# Side-chain replacements in a minibinder against a Brucella autotransporter

The target was an outer membrane autotransporter from an unclassified Brucella, and the sequence used may represent one domain of it. The site comprised the strand segments Thr120 to Val122 and Ser126 to Ser130, the loop between them, and the nearby loop residues Gln114 and Lys132 to Ala135.

Target sequence: MTLGAGTATITTDGGKTAQFSNKLTGSGTLAVSGSGTLILSAANDYSGNTTIANGSTLQLGDGSTDGSLAGNVANAGTLTFHNQNGTTFAGEISGAGSLVQNGTGALTLSGDSQSFAGTTTVSGSSLLVSGKLGAR

Starting binder, a 79-residue minibinder: MVQTVILMPKKKLEMHVPPSHLKIFITSKGAVVYILNGKKYEPEPDKNDKIFIELDLKKPSVLIIYPKKYAAEVIIEQN

Predicted structure:
């Protein structure tokens, strides 16, 4: 699916889970909203940023099929890495939400996430911070 | 810089740290392992469930932290 210029909003209602297994491409920005969970389980390469609204959850991977993003993430909700295999996120994570690594694959954060003011929870495998993470 | 990381039992945080001064404040009910450049330490918390670690790193270093039996809240101040 191609994200054209501008912002595409995906709203997932509370108690619901939506999953996109197809690659998201293009130049657009993705906005994740609603109080449910959006799962992205592909190697997404859209160049715009991703925003996660307060109360919303974006999950990368579904435990079997990995998910990834190329751009930056402004996280006011929950960003979860739930990948089977080891993955690297090279973008910037900002905002004051929750960052969760609960996948069986190790997660590497190689980007500069100094502006992230939230908490990070590691309940799967491991987290390697080879870039920067947190805080003001 | 300040980072807050919650580690479930036996789950590890690995950091590649430039030369810097670290203050690490850990809250846990049990021992928390840290490995600094391959050397292992296993401090026990005090009566208030606290561990304090202060490191003056003169070279780029590898720091691994994981709790054993109980989860840990790890606050890292880096200057």
């Amino acid at each position: 699916m191609t994200l054209g210029a501008g912002t595409a909003t995906i709203t997932t209602d509370g108690g619901k889970t939506a999953q996109f297994s197809n690659k998201l491409t293009g130049s657009g920005t993705l906005a994740v909203s609603g109080s449910g969970t959006l799962i992205l389980s592909a190697a997404n390469d859209y160049s715009g940023n991703t925003t996660i609204a307060n109360g919303s959850t974006l999950q990368l991977g579904d435990g079997s099929t990995d998910g990834s993003l190329a751009g930056n993430v402004a996280n006011a909700g929950t960003l979860t890495f739930h990948n089977q295999n080891g993955t690297t996120f090279a973008g910037e994570i900002s905002g004051a939400g929750s960052l969760v690594q609960n996948g069986t694959g190790a997660l590497t954060l190689s980007g500069d996430s100094q502006s992230f003011a939230g908490t990070t929870t590691v309940s799967g495998s491991s987290l390697l911070v080879s870039g920067k993470l947190g805080a003001r | 810089m300040v980072q807050t990381v919650i580690l479930m039992p036996k789950k590890k945080l690995e950091m590649h740290v430039p030369p810097s001064h670290l203050k690490i404040f850990i809250t846990s009910k049990g021992a928390v392992v840290y490995i600094l450049n391959g050397k292992k330490y296993e401090p026990e918390p005090d009566k208030n469930d606290k561990i304090f670690i202060e490191l003056d790193l003169k070279k780029p270093s590898v720091l691994i932290i994981y709790p054993k039996k109980y989860a840990a809240e790890v606050i890292i101040e880096q200057n």

The binder met this site with its first two strands and their connecting loop, pairing backbone to backbone with the target. Below, residues numbered 1 to 16 belong to the binder and those from 114 upward to the target. All structures and binding outcomes were computed, and none was measured.

Step 1. V2Y and L7M were made together in the binder's first strand, where Val2 had formed a backbone hydrogen bond with target Ala135 and Leu7 had packed against target Val122. The variant showed reduced predicted binding relative to the starting design. No reliable pose was obtained, so neither the larger aromatic ring nor the more flexible methionine could be singled out as the cause.

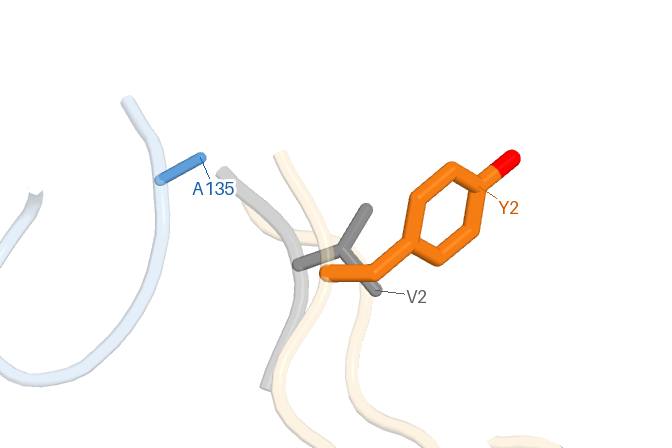
V2Y beside target Ala135, with the old side chain in gray, the new one in orange and the target's residues in blue. Only one of the repeated predictions is pictured each time, with dashes for its possible hydrogen bonds; the discussion ignores those that don't recur across predictions.

Step 2. K11E and E14D were combined. Lys11, in the binder's loop, had rested against target Val122, Ser123 and Gly124, while Glu14, in the second strand, had made backbone hydrogen bonds with Leu127 and Val129 and touched Leu128. The resulting complex was predicted to be far looser than with the starting design, and its arrangement was uncertain. Charge reversal at position 11 could have contributed, as could aspartate's short reach and poor suitability for strands.

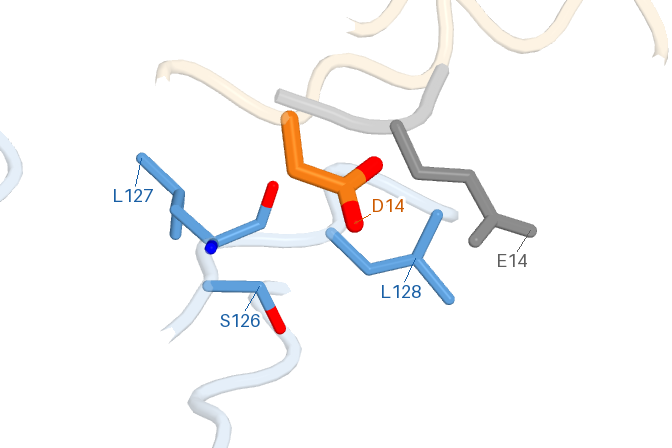
E14D with target Ser126, Leu127 and Leu128.

Step 3. L13I altered a second-strand leucine that had packed against target Leu127. The binder bearing it was predicted to stick about as well as the starting design. Ile13 kept that contact and also reached Val129, suggesting that a nonpolar side chain of the same size could serve despite different branching. The replacement was not retained.

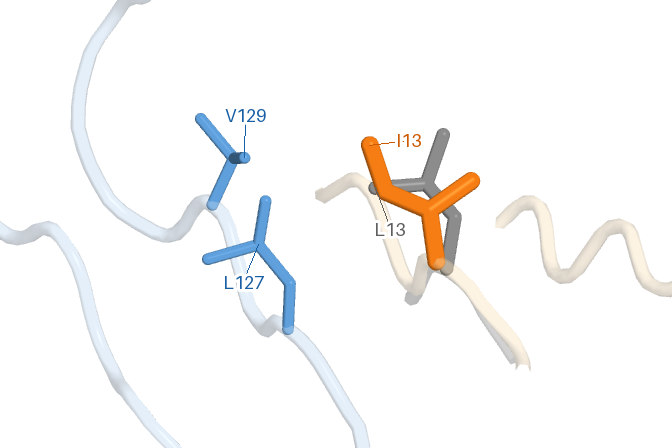
L13I with target Leu127 and Val129.

Step 4. L13K put lysine in place of the same leucine, the partner of target Leu127. The variant showed sharply reduced predicted binding, and the binder could not be placed with confidence. A charged amine was probably costly among the target's nonpolar side chains, where little could compensate for its loss of surrounding water.

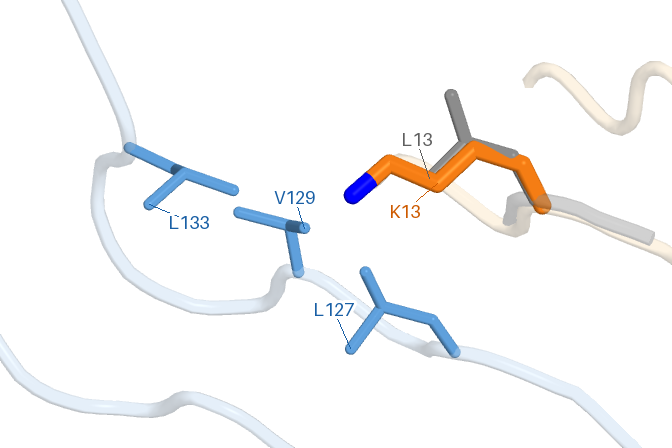
L13K, laid onto the earlier design's pose, with target Leu127, Val129 and Leu133.

Step 5. L13A cut the side chain that lay against target Leu127 down to a methyl group. The complex was predicted to be much looser than with the starting design, and no dependable pose emerged. Taken with the isoleucine and lysine results, this suggested that position 13 needed both nonpolar character and enough bulk to reach the target.

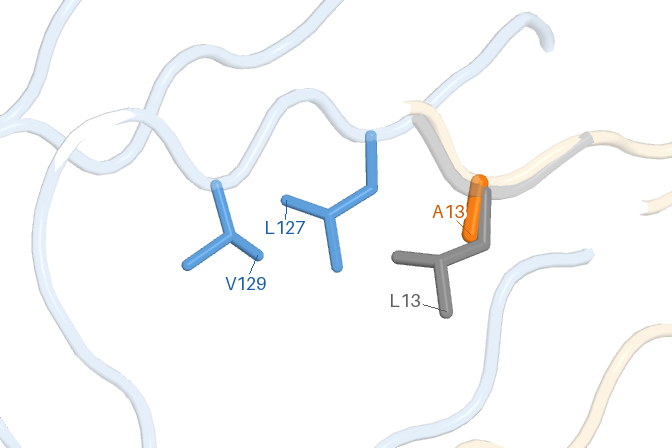
L13A with target Leu127 and Val129.

Step 6. L7F exchanged the first-strand leucine touching target Val122 for phenylalanine. The binder bearing it was expected to stick far worse than the starting design, and its position on the target was unresolved. Since both residues are hydrophobic, shape was the likelier explanation: a broad, rigid ring may not have fitted where leucine did.

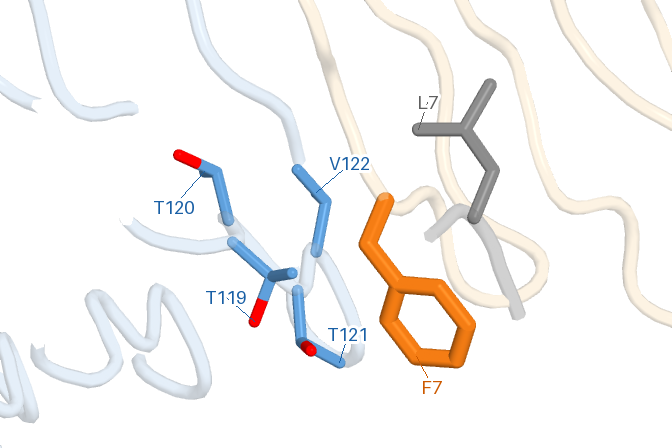
L7F, laid onto the earlier design's pose, with target Thr119, Thr120, Thr121 and Val122.

Step 7. V2D introduced aspartate where the backbone of Val2 had hydrogen-bonded to target Ala135. The variant showed essentially unchanged predicted binding. Asp2 made no consistent contact with the target, which implied that this position near the end of the chain contributed little. The starting design remained the best design so far.

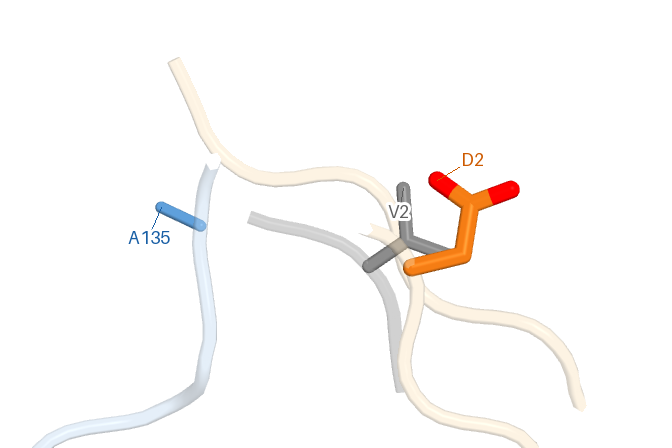
V2D beside target Ala135.

Step 8. I6T replaced a first-strand isoleucine that had made backbone hydrogen bonds with target Thr120 and Val122 and packed against Thr121. The complex was predicted to be tighter than with the starting design. Thr6 had the same contacts, so these did not explain the gain. Threonine keeps the branching near the backbone that favors strands, and its smaller, more polar side chain may have suited the neighboring Thr121. This variant became the best design so far.

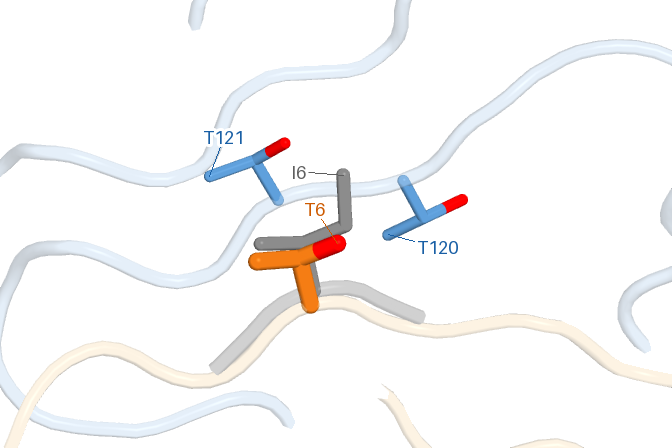
I6T with target Thr120 and Thr121.

Step 9. M8K was made at the start of the binder's loop, where Met8 had formed a backbone hydrogen bond with target Val122 and leaned on Ser123. The binder bearing it was predicted to stick less well than the best design so far. Lys8 preserved these interactions, leaving no evident structural reason for the decline, and the variant was set aside.

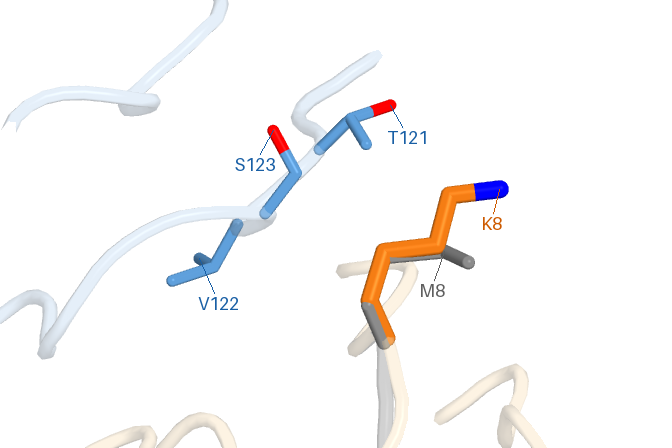
M8K with target Thr121, Val122 and Ser123.

Step 10. V5I was paired with K12R. Val5, in the first strand, had touched target Thr120; Lys12, in the second, had packed against Ser126 and bonded through its backbone to Leu127. The variant showed reduced predicted binding. Ile5 still touched Thr120, whereas Arg12 made backbone hydrogen bonds with Ser125 and Leu127 but no longer packed against Ser126. That loss may have mattered, although the added bulk at position 5 could not be excluded.

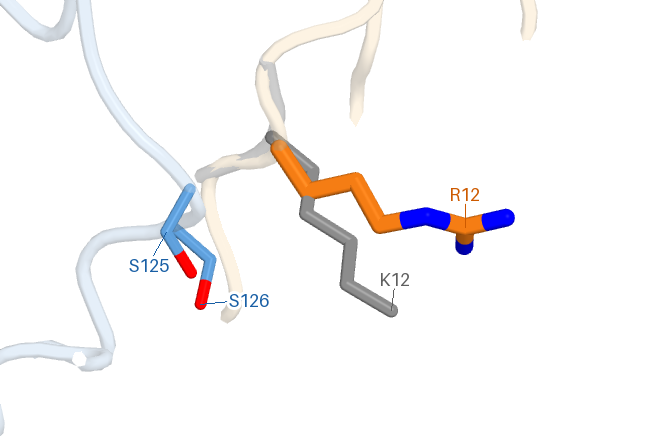
K12R with target Ser125 and Ser126.

Step 11. Q3A and K12S shortened two side chains. In the best design so far, Gln3 of the first strand only grazed target Leu133 and Ala135, and Lys12 lay against Ser126 with its backbone bonded to Leu127. The complex was predicted to be far looser. Ala3 remained in marginal contact, while Ser12 kept the backbone bond but lost the packing on Ser126. Serine's short reach was a plausible cause, though the replacements were not tested separately.

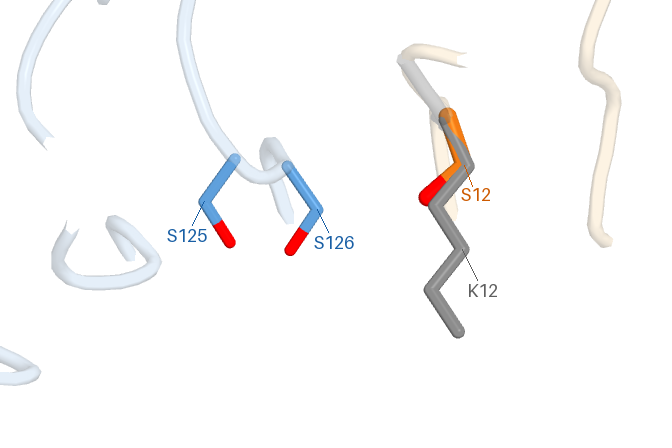
K12S with target Ser125 and Ser126.

Step 12. K12M alone changed the lysine that packed against target Ser126 and paired with the Leu127 backbone. The binder bearing it was expected to stick worse than the best design so far. Met12 retained these contacts, so they did not account for the result. Methionine approaches lysine in length but lacks its charged tip, which may have been better suited to this serine-rich, polar surface.

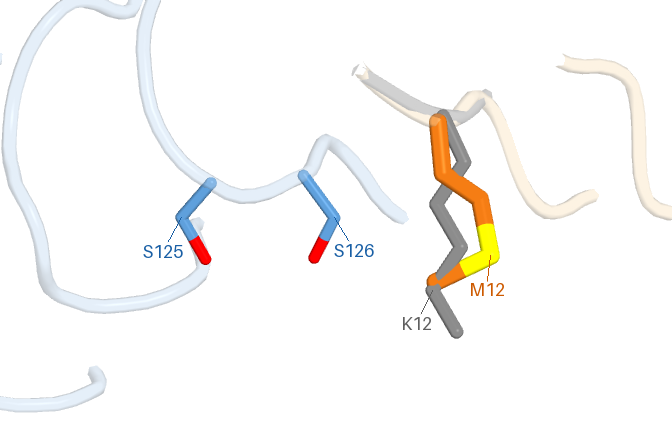
K12M with target Ser125 and Ser126.

Step 13. V5T and K11R were introduced together. Val5 had touched target Thr120, and Lys11 had lain along the target from Val122 through Ser125. The variant showed greatly reduced predicted binding. Thr5 stayed against Thr120; Arg11 kept contact with Val122 through Gly124 and added a hydrogen bond to the Ser123 backbone, but lost Ser125. The new bond evidently did not offset the cost, which may have come from greater polarity at position 5, arginine's broader tip, or both.

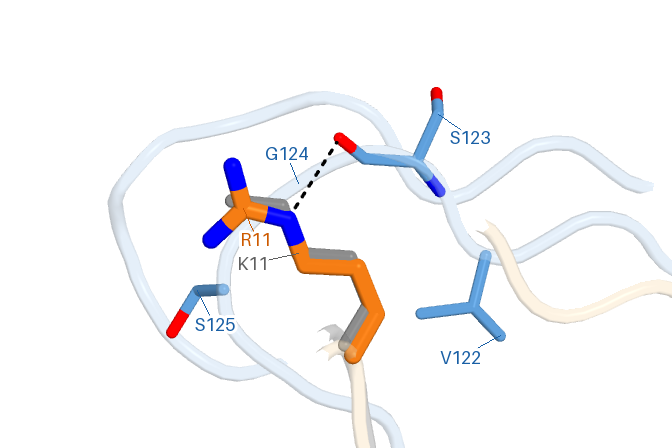
K11R with target Val122, Ser123, Gly124 and Ser125.

Step 14. Q3M was combined with M8K. Gln3 had made only glancing contact with target Leu133 and Ala135, while Met8 had touched Ser123 and bonded to the Val122 backbone. The complex was predicted to be tighter than with the best design so far. Met3 packed against Val129 and Leu133, and Lys8 kept the contacts of Met8. Because M8K alone had been unfavorable on the same background in step 9, the gain pointed to Q3M, whose flexible, nonpolar side chain probably covered this hydrophobic patch better than glutamine. Both replacements were carried forward.

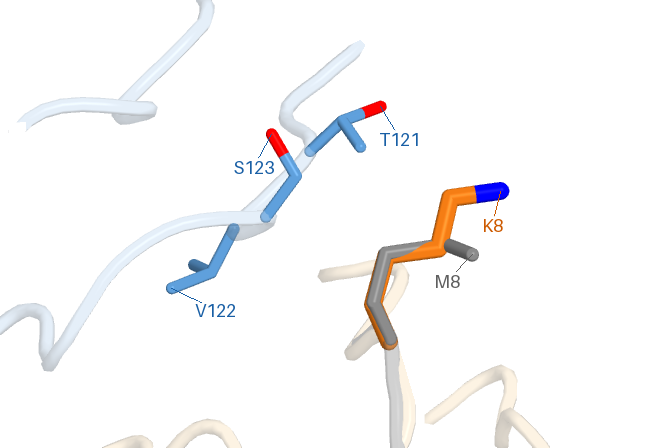
M8K with target Thr121, Val122 and Ser123.

Step 15. M3E and K11E placed glutamate at two sites: Met3, which had packed against target Val129 and Leu133, and Lys11, which had run along Val122 through Ser125. The binder bearing them was predicted to stick far worse than the best design so far, and no trustworthy pose was found. A carboxylate would be poorly matched to the hydrophobic patch, but K11E had also been part of the unfavorable pair in step 2, so either could have been responsible.

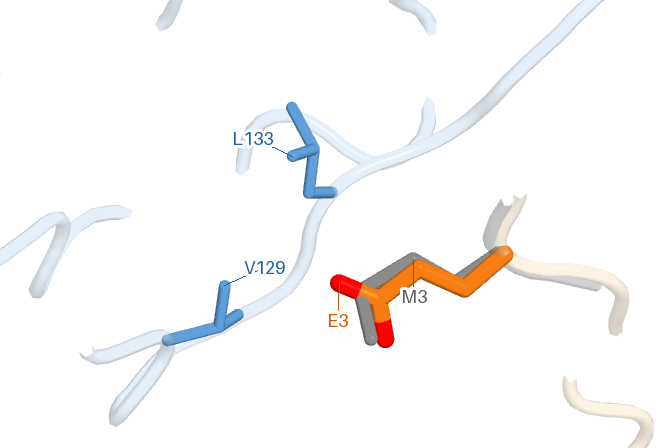
M3E, laid onto the earlier design's pose, with target Val129 and Leu133.

Step 16. V5I was next paired with E14L. Val5 had touched target Thr120, and Glu14 had packed against Leu128 while making backbone hydrogen bonds with Leu127 and Val129. The variant showed much weaker predicted binding. Ile5 and Leu14 kept those contacts, but binder His16 lost its packing against Leu128. Leu14 may have disturbed this neighbor, although V5I, also present in step 10, remained a possible cause.

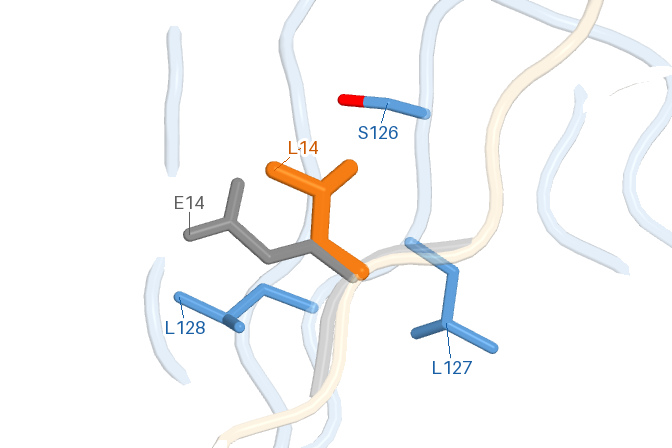
E14L with target Ser126, Leu127 and Leu128.

Step 17. T6E and K12E were made together. Thr6 had paired with the backbone of target Thr120 and Val122 and touched Thr121; Lys12 had paired with Ser125 and Leu127 and touched Ser126. The complex was predicted to be far looser than with the best design so far, and its geometry could not be established. The variant gave up both a strand-favoring threonine and a positive charge, and either loss might have weakened the pairing.

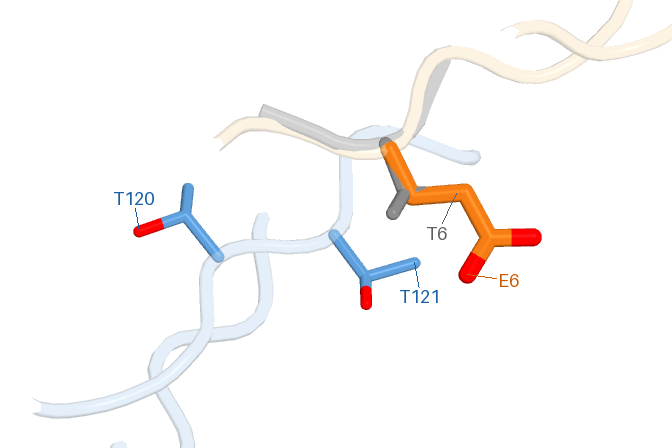
T6E with target Thr120 and Thr121.

Step 18. H16L replaced a second-strand histidine that, in the best design so far, packed against target Leu128. The binder bearing it was predicted to stick better. Leu16 contacted Ser130 as well as Leu128 and restored a backbone hydrogen bond with Val129 seen in the starting design, and binder Met1 regained contact with Gln114. Leucine probably made a better nonpolar partner for Leu128 than the polar histidine ring, helping to seat the strand. The replacement was kept.

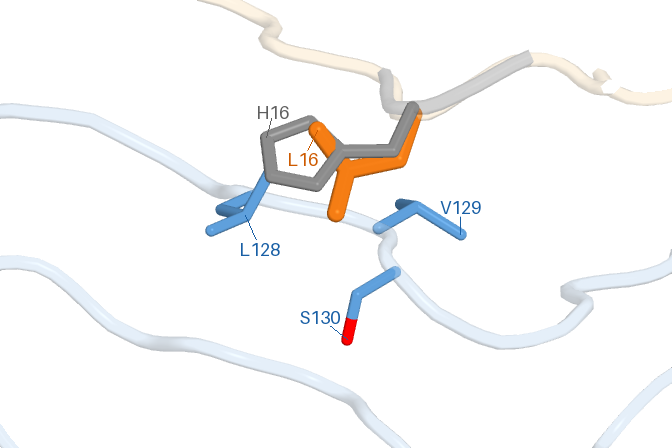
H16L with target Leu128, Val129 and Ser130.

Step 19. M1L and L7G were combined in the first strand, where Met1 had rested on target Gln114 and Leu7 on Val122. The variant showed strongly reduced predicted binding and gave no credible pose. Glycine removes the side chain and makes a strand more flexible, so L7G was a plausible cause, but its effect was not separated from that of M1L.

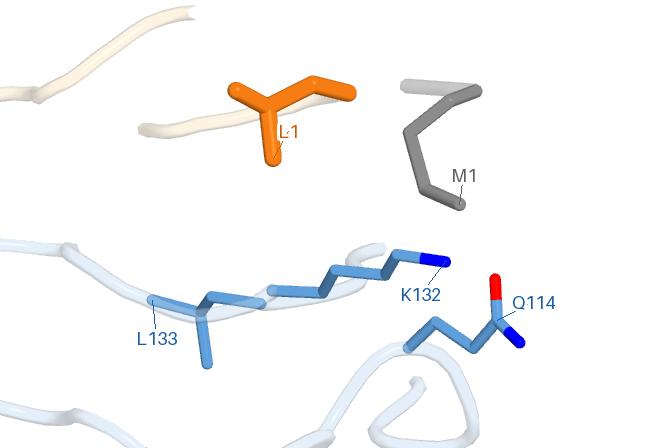
M1L, laid onto the earlier design's pose, with target Gln114, Lys132 and Leu133.

The best design overall came from step 18 and carried Q3M, I6T, M8K and H16L. It was predicted to bind far better than the starting design, and its interface was modelled with confidence.

Final binder sequence: MVMTVTLKPKKKLEMLVPPSHLKIFITSKGAVVYILNGKKYEPEPDKNDKIFIELDLKKPSVLIIYPKKYAAEVIIEQN

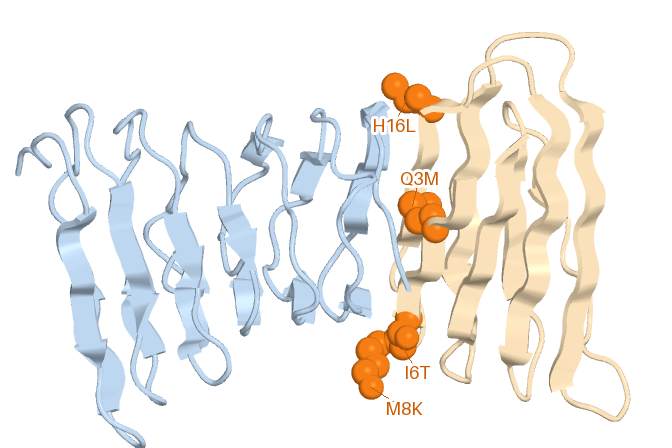
The whole final complex, with the target in pale blue, the binder in pale orange and the side chains that differ from the start as orange spheres.

Overall, the predictions favored a binder whose strands paired with the target backbone, through positions 6 and 8 at Thr120 and Val122 and positions 12, 14 and 16 at Ser125, Leu127 and Val129. Around that pairing they favored medium-sized nonpolar side chains on the target's hydrophobic residues: methionine at position 3 against Val129 and Leu133, leucine at 7 against Val122, leucine or isoleucine at 13 against Leu127, and leucine at 16 against Leu128. Beside the target's polar residues, threonine was preferred to isoleucine at position 6, and lysine to methionine at 12. Val5, Lys11 and Glu14 appeared worth keeping, although they were changed only in pairs. Position 2 tolerated aspartate, and Lys8 was carried along without evidence of a benefit of its own.

The predictions argued against lysine or alanine at position 13 and phenylalanine at position 7. With less certainty, because the evidence came from paired replacements, they also argued against glycine at position 7, arginine at 11 or 12, serine at 12, and new acidic residues at positions 3, 6, 11 and 12.